An arginine on a helix of PRTRC system protein E, from Burkholderiales, is the landmark of this binding site. It sits among charged neighbours, beside strands bearing many nonpolar side chains. Our binder is a 66-residue minibinder with three helices. Nothing here is measured: every structure and every change in binding is a model's prediction.

Target sequence: MSKITVPMVEVTVRRDANTITPVAVPPYELTMLRQMFGKENVNGDKVVGHIEVDPAGEHERLSAKYGAQKVVKVYGDDGGERLQEMVEKAAVKAKEPTKAEKAAAEKAAKEAEEAARKAAEAAAQ

Starting binder: GMSREEFLRLARELYEEAREEGIHTHELEWIIERAREAEDFEKFREQFIFQLEMWREAVRRARRRR

Predicted starting complex, target first:
């Protein structure tokens, strides 16, 4: 029983006319947000991170987070089998990072390089 | 505005409450780790407060069944 890595996708959710809230969730959870708030009120597709999940455990996590009735309505009354397949399909391919992942890796490398440069400057004083 | 330390304290308390109720905690763990490691906490405060509130409601729902 091993965990897999899935992306965390940032979207904005318009909760009412004056409230727009950013959230980060896995891609298969966007289906739930769209059901709750309406497709036109859930916008974005930027990958902002990754999380390790047990595919068999996501049904229970979502059931606790949103309630069992809503999970059944959105994903089906099959004990989580369809959701588990969606989770497994969301797994990050090791060979081809997304554009957002590539940008994040580049930013992290620049930050590491800047930190090393600052440490070298401090040591030279 | 809420400090990083106050946010982490509240999130860790909710983590322990969720564990007590038998709720999967890996999303809360992800949120806590990001908040702890963020260079600019202010960027993450609003993004994760809503998600923390959803989990607070999840824990409240679980406790009403006890």
């Amino acid at each position: 029983m091993s965990k897999i890595t899935v992306p965390m996708v940032e979207v904005t959710v318009r909760r009412d006319a004056n409230t727009i809230t950013p959230v980060a969730v896995p891609p298969y959870e966007l289906t739930m947000l769209r059901q709750m708030f309406g497709k036109e009120n859930v916008n974005g597709d930027k990958v902002v991170g990754h999380i390790e999940v047990d595919p068999a455990g996501e049904h229970e996590r979502l059931s606790a987070k949103y309630g069992a009735q809503k999970v059944v309505k959105v994903y089906g009354d099959d004990g989580g089998e369809r959701l588990q397949e969606m989770v497994e399909k969301a797994a990050v391919k090791a060979k081809e990072p997304t554009k957002a992942e590539k940008a994040a890796a580049e930013k992290a490398a620049k930050e590491a390089e800047e930190a090393a440069r600052k440490a070298a400057e401090a040591a030279a004083q | 505005g809420m400090s990083r330390e106050e946010f982490l304290r509240l999130a860790r308390e909710l983590y322990e409450e969720a564990r007590e109720e038998g709720i999967h905690t890996h999303e809360l763990e992800w949120i806590i780790e990001r908040a702890r490691e963020a260079e600019d906490f202010e960027k993450f405060r609003e993004q994760f407060i809503f998600q923390l509130e959803m989990w607070r409601e999840a824990v409240r729902r679980a406790r009403r069944r006890r």

That arginine, target Arg61, initially meets binder His24, His26, Glu27 and Trp55, while binder Trp30, Gln47, Phe50 and Gln51 lie against the strands. Every swap is in the binder, and each variant is built on the current lead, initially the starting design.

## Variant 1

If Q47R and W55E are made, predicted binding is far worse. In helix 3, Gln47 hydrogen-bonds to target Glu10, and Trp55 rests against target Arg61 and Lys65. The new charges look complementary, but the variant cannot be placed reliably, so its contacts are unknown.

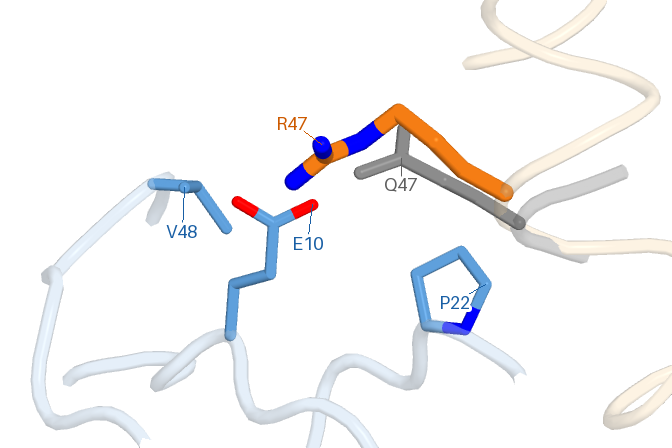
Q47R overlaid on the earlier pose, with the old side chain gray, the new one orange, and target Glu10, Pro22 and Val48 blue. Throughout, dashed lines are the polar contacts of just the one model drawn; the discussion ignores those that don't recur across predictions.

## Variant 2

Against the current lead, H24P with H26S ranks higher for predicted binding. In the loop, Pro24 stays against target Glu60 and Arg61 but loses histidine's hydrogen bond to Glu60. In helix 2, Ser26 gives up bonds to target Glu58 and Arg61. Meanwhile, binder Trp30 gains target Val48, and binder Phe48 gains target Ala24. A stiffer loop and less bulk may improve the seating. Both swaps carry forward.

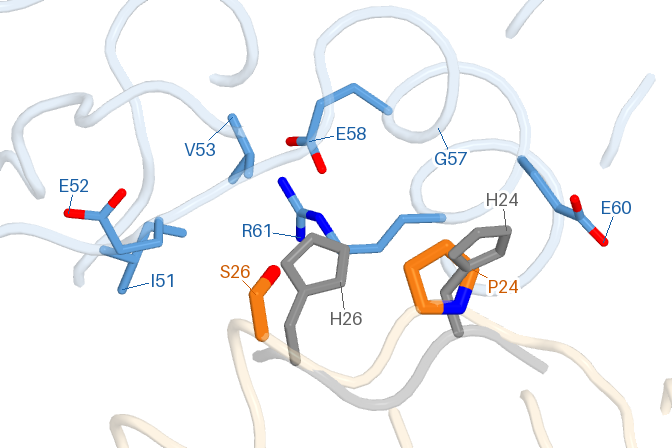
H24P and H26S near target Ile51, Glu58, Glu60 and Arg61.

## Variant 3

After Q47N, F48Y and E57D, all in helix 3, computed affinity is higher. The shorter Asn47 keeps target Pro22 but releases target Glu10, which now hydrogen-bonds to Tyr48. The tyrosine also covers target Val23 and Ala24, plausibly suiting this mixed polar and nonpolar patch. Position 57 has no lasting contact either way. All three swaps are kept.

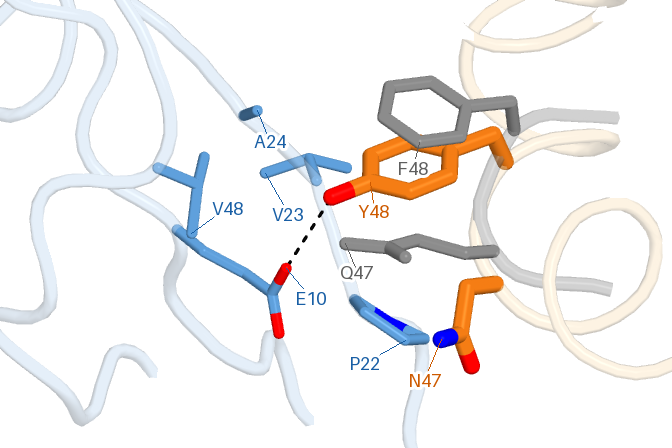
F48Y and Q47N beside target Glu10, Pro22, Val23 and Ala24.

## Variant 4

With P24A and W30F, the binder is expected to bind far worse. The loop alanine keeps target Arg61 but loses Gly57 and Glu60. In helix 2, the smaller Phe30 ring no longer reaches target Ala24 or Val48. Binder Tyr48 also loses its hydrogen bond, so several losses may contribute.

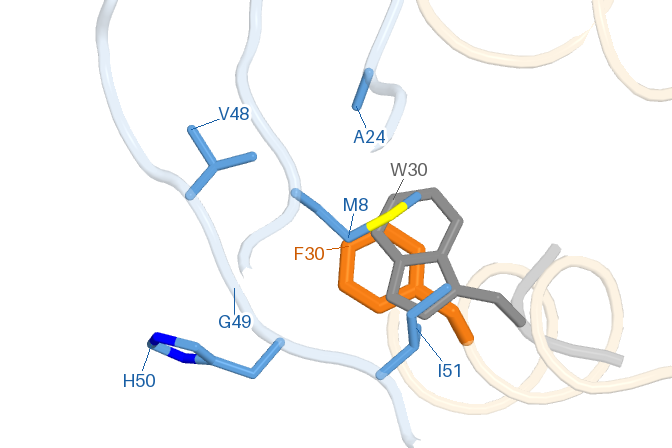
W30F among target Met8, Ala24, Val48 and Ile51.

## Variant 5

The E27D, R34L and N47T variant ranks far below the current lead in modelled binding. Asp27 retains the salt bridges to target Arg61 and Lys65, Thr47 retains target Pro22, and Leu34 loses only a glancing contact. The cost may be indirect: binder Trp55 and Ala58 leave target Lys65, and Tyr48 loses its bond to target Glu10.

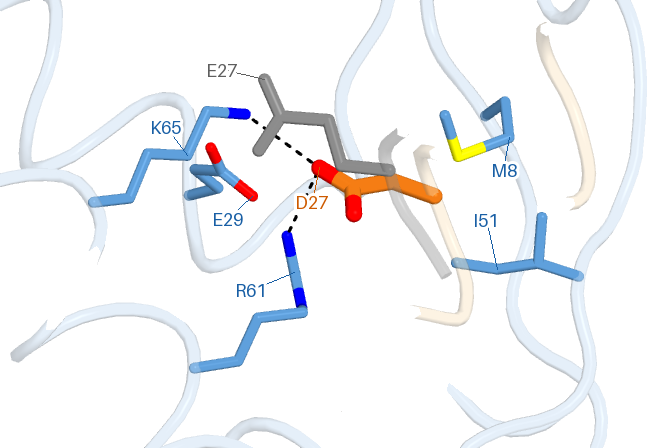
E27D near target Glu29, Arg61 and Lys65.

## Variant 6

After Y48R and Q51K, predicted affinity is much lower. Arg48 lies against target Pro22 instead of bonding to Glu10. Lys51 merely grazes target Thr21, giving up glutamine's hydrogen bond to the target Ala24 backbone. A nearby opposite charge does not guarantee a salt bridge.

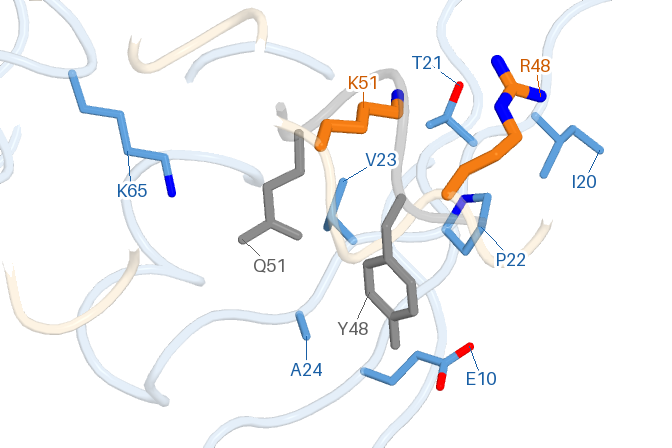
Y48R and Q51K with target Glu10, Thr21, Pro22 and Ala24.

## Variant 7

If I23V and M54A are made, modelled binding is far weaker. Val23 still meets target Ala64, but Ala54 cannot reach target Lys65 and Tyr66 as methionine does, and binder Phe50 loses target Val23. Trimming the long methionine probably leaves a gap.

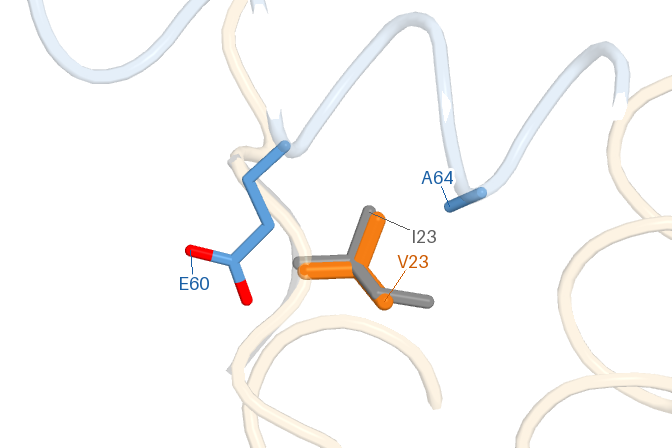
I23V beside target Glu60 and Ala64.

## Variant 8

Compared with the current lead, G22N with Y48W ranks lower for predicted binding. Loop position 22 only brushes target Glu60 either way. Trp48 keeps target Ala24 but loses Val23 and the Glu10 bond, suggesting that a larger ring cannot replace a well-placed hydroxyl.

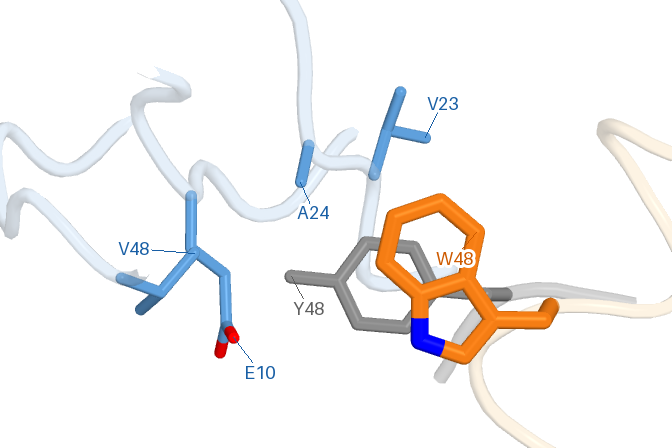
Y48W near target Glu10, Val23 and Ala24.

## Variant 9

After E27N and A58I, computed affinity falls steeply. No dependable complex emerges, so we reason from the lead. Neutral asparagine would forfeit Glu27's salt bridges to target Arg61 and Lys65, and isoleucine might crowd that lysine where Ala58 fits.

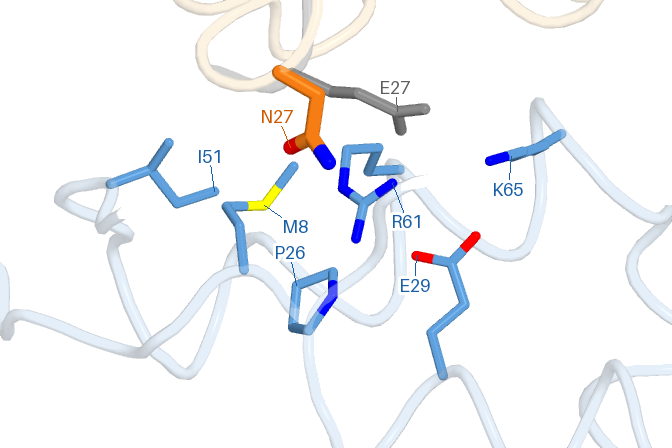
E27N with target Glu29, Arg61 and Lys65.

## Variant 10

With P24N, W30F and Y48F, binding is predicted to be far worse. Asn24 loses target Gly57 and Glu60, Phe30 loses target Ala24 and Val48, and Phe48 loses target Glu10 and Val23. A new hydrogen bond from binder Ser26 to the target Glu52 backbone apparently cannot compensate.

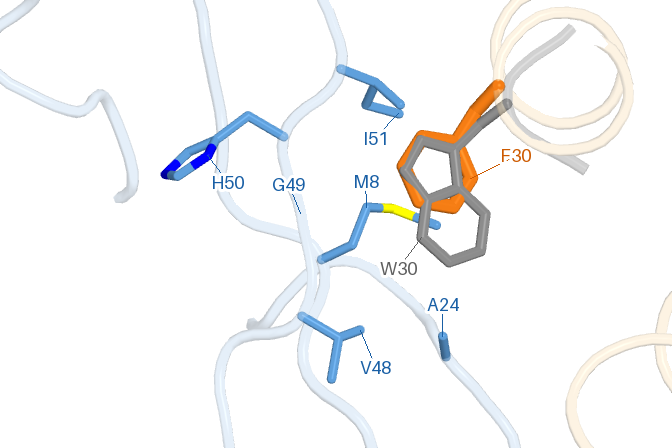
W30F against target Met8, Ala24, Val48 and Gly49.

## Variant 11

The E16K, E21D, Y48F and W55F variant ranks far below the current lead in computed binding. Positions 16 and 21, in helix 1, stay off the interface. Phe48 lacks the hydroxyl that bonds to target Glu10, and Phe55 keeps target Lys65 but loses Arg61. Binder Met54 and Arg61 also release that lysine, suggesting a looser hold on the target helix.

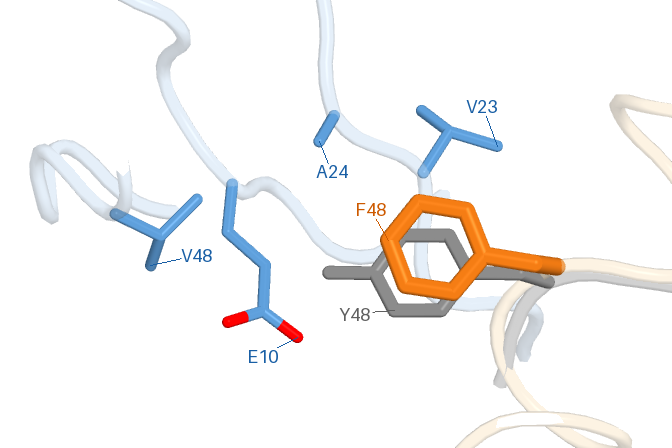
Y48F beside target Glu10, Val23 and Ala24.

## Variant 12

After W30F and N47Q, predicted affinity is lower. Phe30 again misses target Ala24 and Val48. Gln47 keeps target Pro22 without recovering its original bond to target Glu10, and Tyr48 loses that partner too. The penalty is milder than in variants 4 and 10, perhaps because binder Pro24 remains.

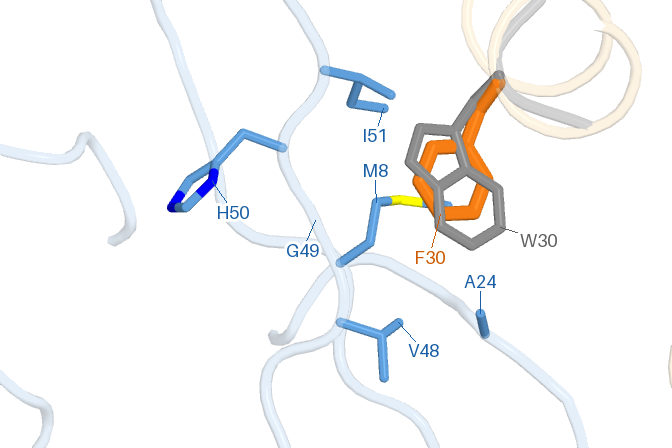
W30F near target Ala24, Val48 and Ile51.

## Variant 13

If E27K and R34I are made, expected binding is far poorer. The variant's placement is uncertain. In the lead, Arg34 only skims target Val48, whereas Glu27 pairs with target Arg61 and Lys65, so repulsion from the reversed charge is the likelier cause.

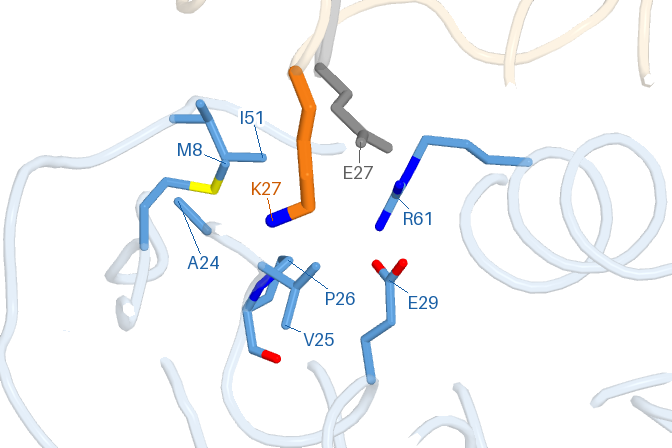
E27K overlaid on the earlier pose, near target Glu29, Ile51 and Arg61.

## Variant 14

Against the current lead, G22K, P24K, N47W and F50Y together rank far lower for predicted binding. All add bulk, including where Asn47 meets target Pro22 and where Phe50 nestles against target Arg15, Thr21 and Val23. Crowding is plausible, but there is no trustworthy structure to check.

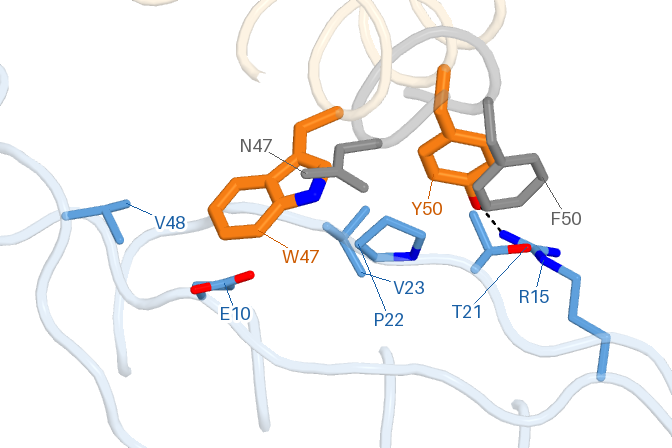
F50Y and N47W with target Arg15, Thr21, Pro22 and Val23.

## Variant 15

After S26P, R34Y, N47H and Y48F, modelled affinity is lower. Pro26 firms up serine's faint contacts with target Val53 and Arg61, and Tyr34 stays peripheral. His47 takes over the hydrogen bond to target Glu10, while Phe48 disengages. Bonding from position 47 may not replace everything tyrosine supplies.

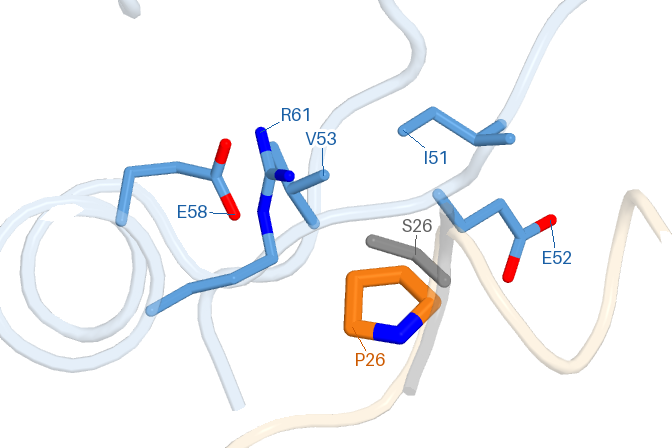
S26P near target Val53, Glu58 and Arg61.

## Variant 16

With Y48H, F50M, M54L and R61Y, the binder is predicted to bind far worse. Contacts thin along helix 3: His48 disengages, Met50 loses target Val23, and Leu54 loses target Tyr66 and scarcely reaches Lys65. Tyr61 drops the binder arginine's hydrogen bonds to the target backbone at Ala64 and Lys65. No single swap can be blamed.

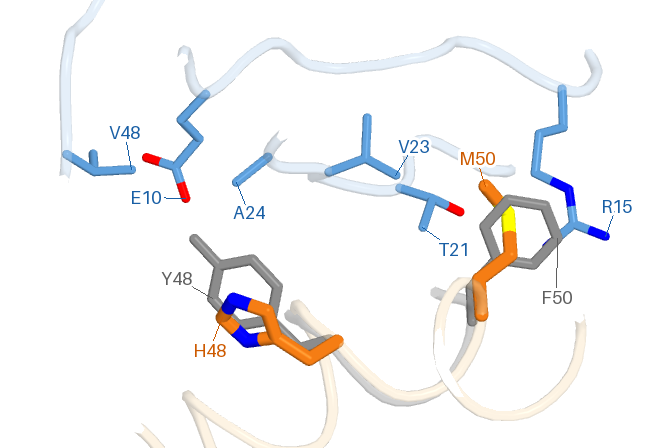
F50M and Y48H beside target Glu10, Arg15, Thr21 and Val23.

## Variant 17

The P24Q, E27S, N47F and R61Q variant ranks far below the current lead in predicted binding. Gln24 shifts to hydrogen-bond with target Glu58 and the Asp54 backbone, and Phe47 keeps target Pro22. However, Ser27 forms no salt bridges, Gln61 loses the backbone bonds, and Tyr48 releases target Glu10. These losses seem to outweigh the new bonds.

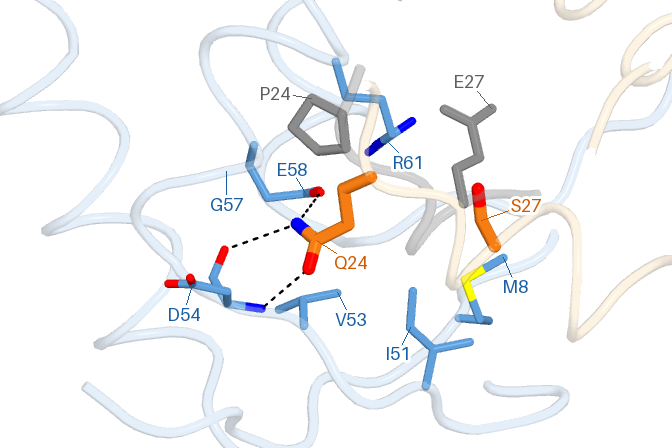
P24Q and E27S among target Val53, Asp54, Glu58 and Arg61.

## Variant 18

After L14I, E33K, R34A and R64A, computed affinity is higher. None of the new residues holds a lasting target contact, and of the old ones only Arg34 grazes target Val48. Binder Ser26 now settles against target Ile51, and binder Gln51 against target Val23. The effect may be indirect, as the contacts do not clearly explain it. All four swaps are kept.

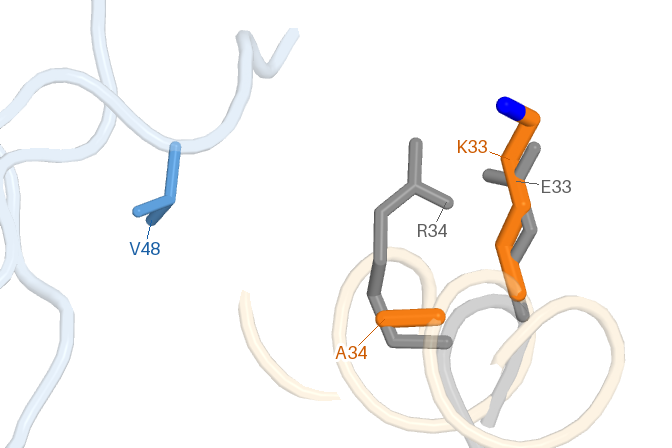
R34A and E33K with target Val48.

## What this target wants

Variant 18, which inherits the swaps of variants 2 and 3, is the best design overall. Its interface is confidently modelled, and its predicted binding is far better than that of the start.

Final binder: GMSREEFLRLAREIYEEAREEGIPTSELEWIIKAAREAEDFEKFRENYIFQLEMWRDAVRRARARR

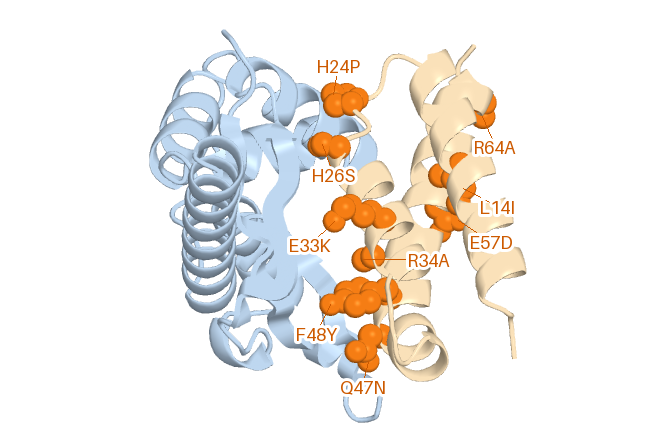
The final complex, with the target pale blue, the binder pale orange and side chains changed from the start as orange spheres.

Along the target helix, the predictions favor a binder glutamate at 27 to pair with target Arg61 and Lys65, despite nearby target Glu29. Binder Ile23, Met54 and Trp55 add nonpolar bulk, while binder Arg61 bonds to the target backbone. Proline at 24 with a small serine at 26 is preferred to the original histidines.

Across the strands, they favor a broad tryptophan at binder position 30, phenylalanine at 50 and a backbone-bonding glutamine at 51. Tyrosine at 48, beside a compact asparagine at 47, both covers the strand and bonds to target Glu10.

They disfavor shortening, neutralizing or reversing binder Glu27, shrinking the large nonpolar side chains, and replacing Tyr48. Because the swaps always come in groups, each single-position preference remains an inference.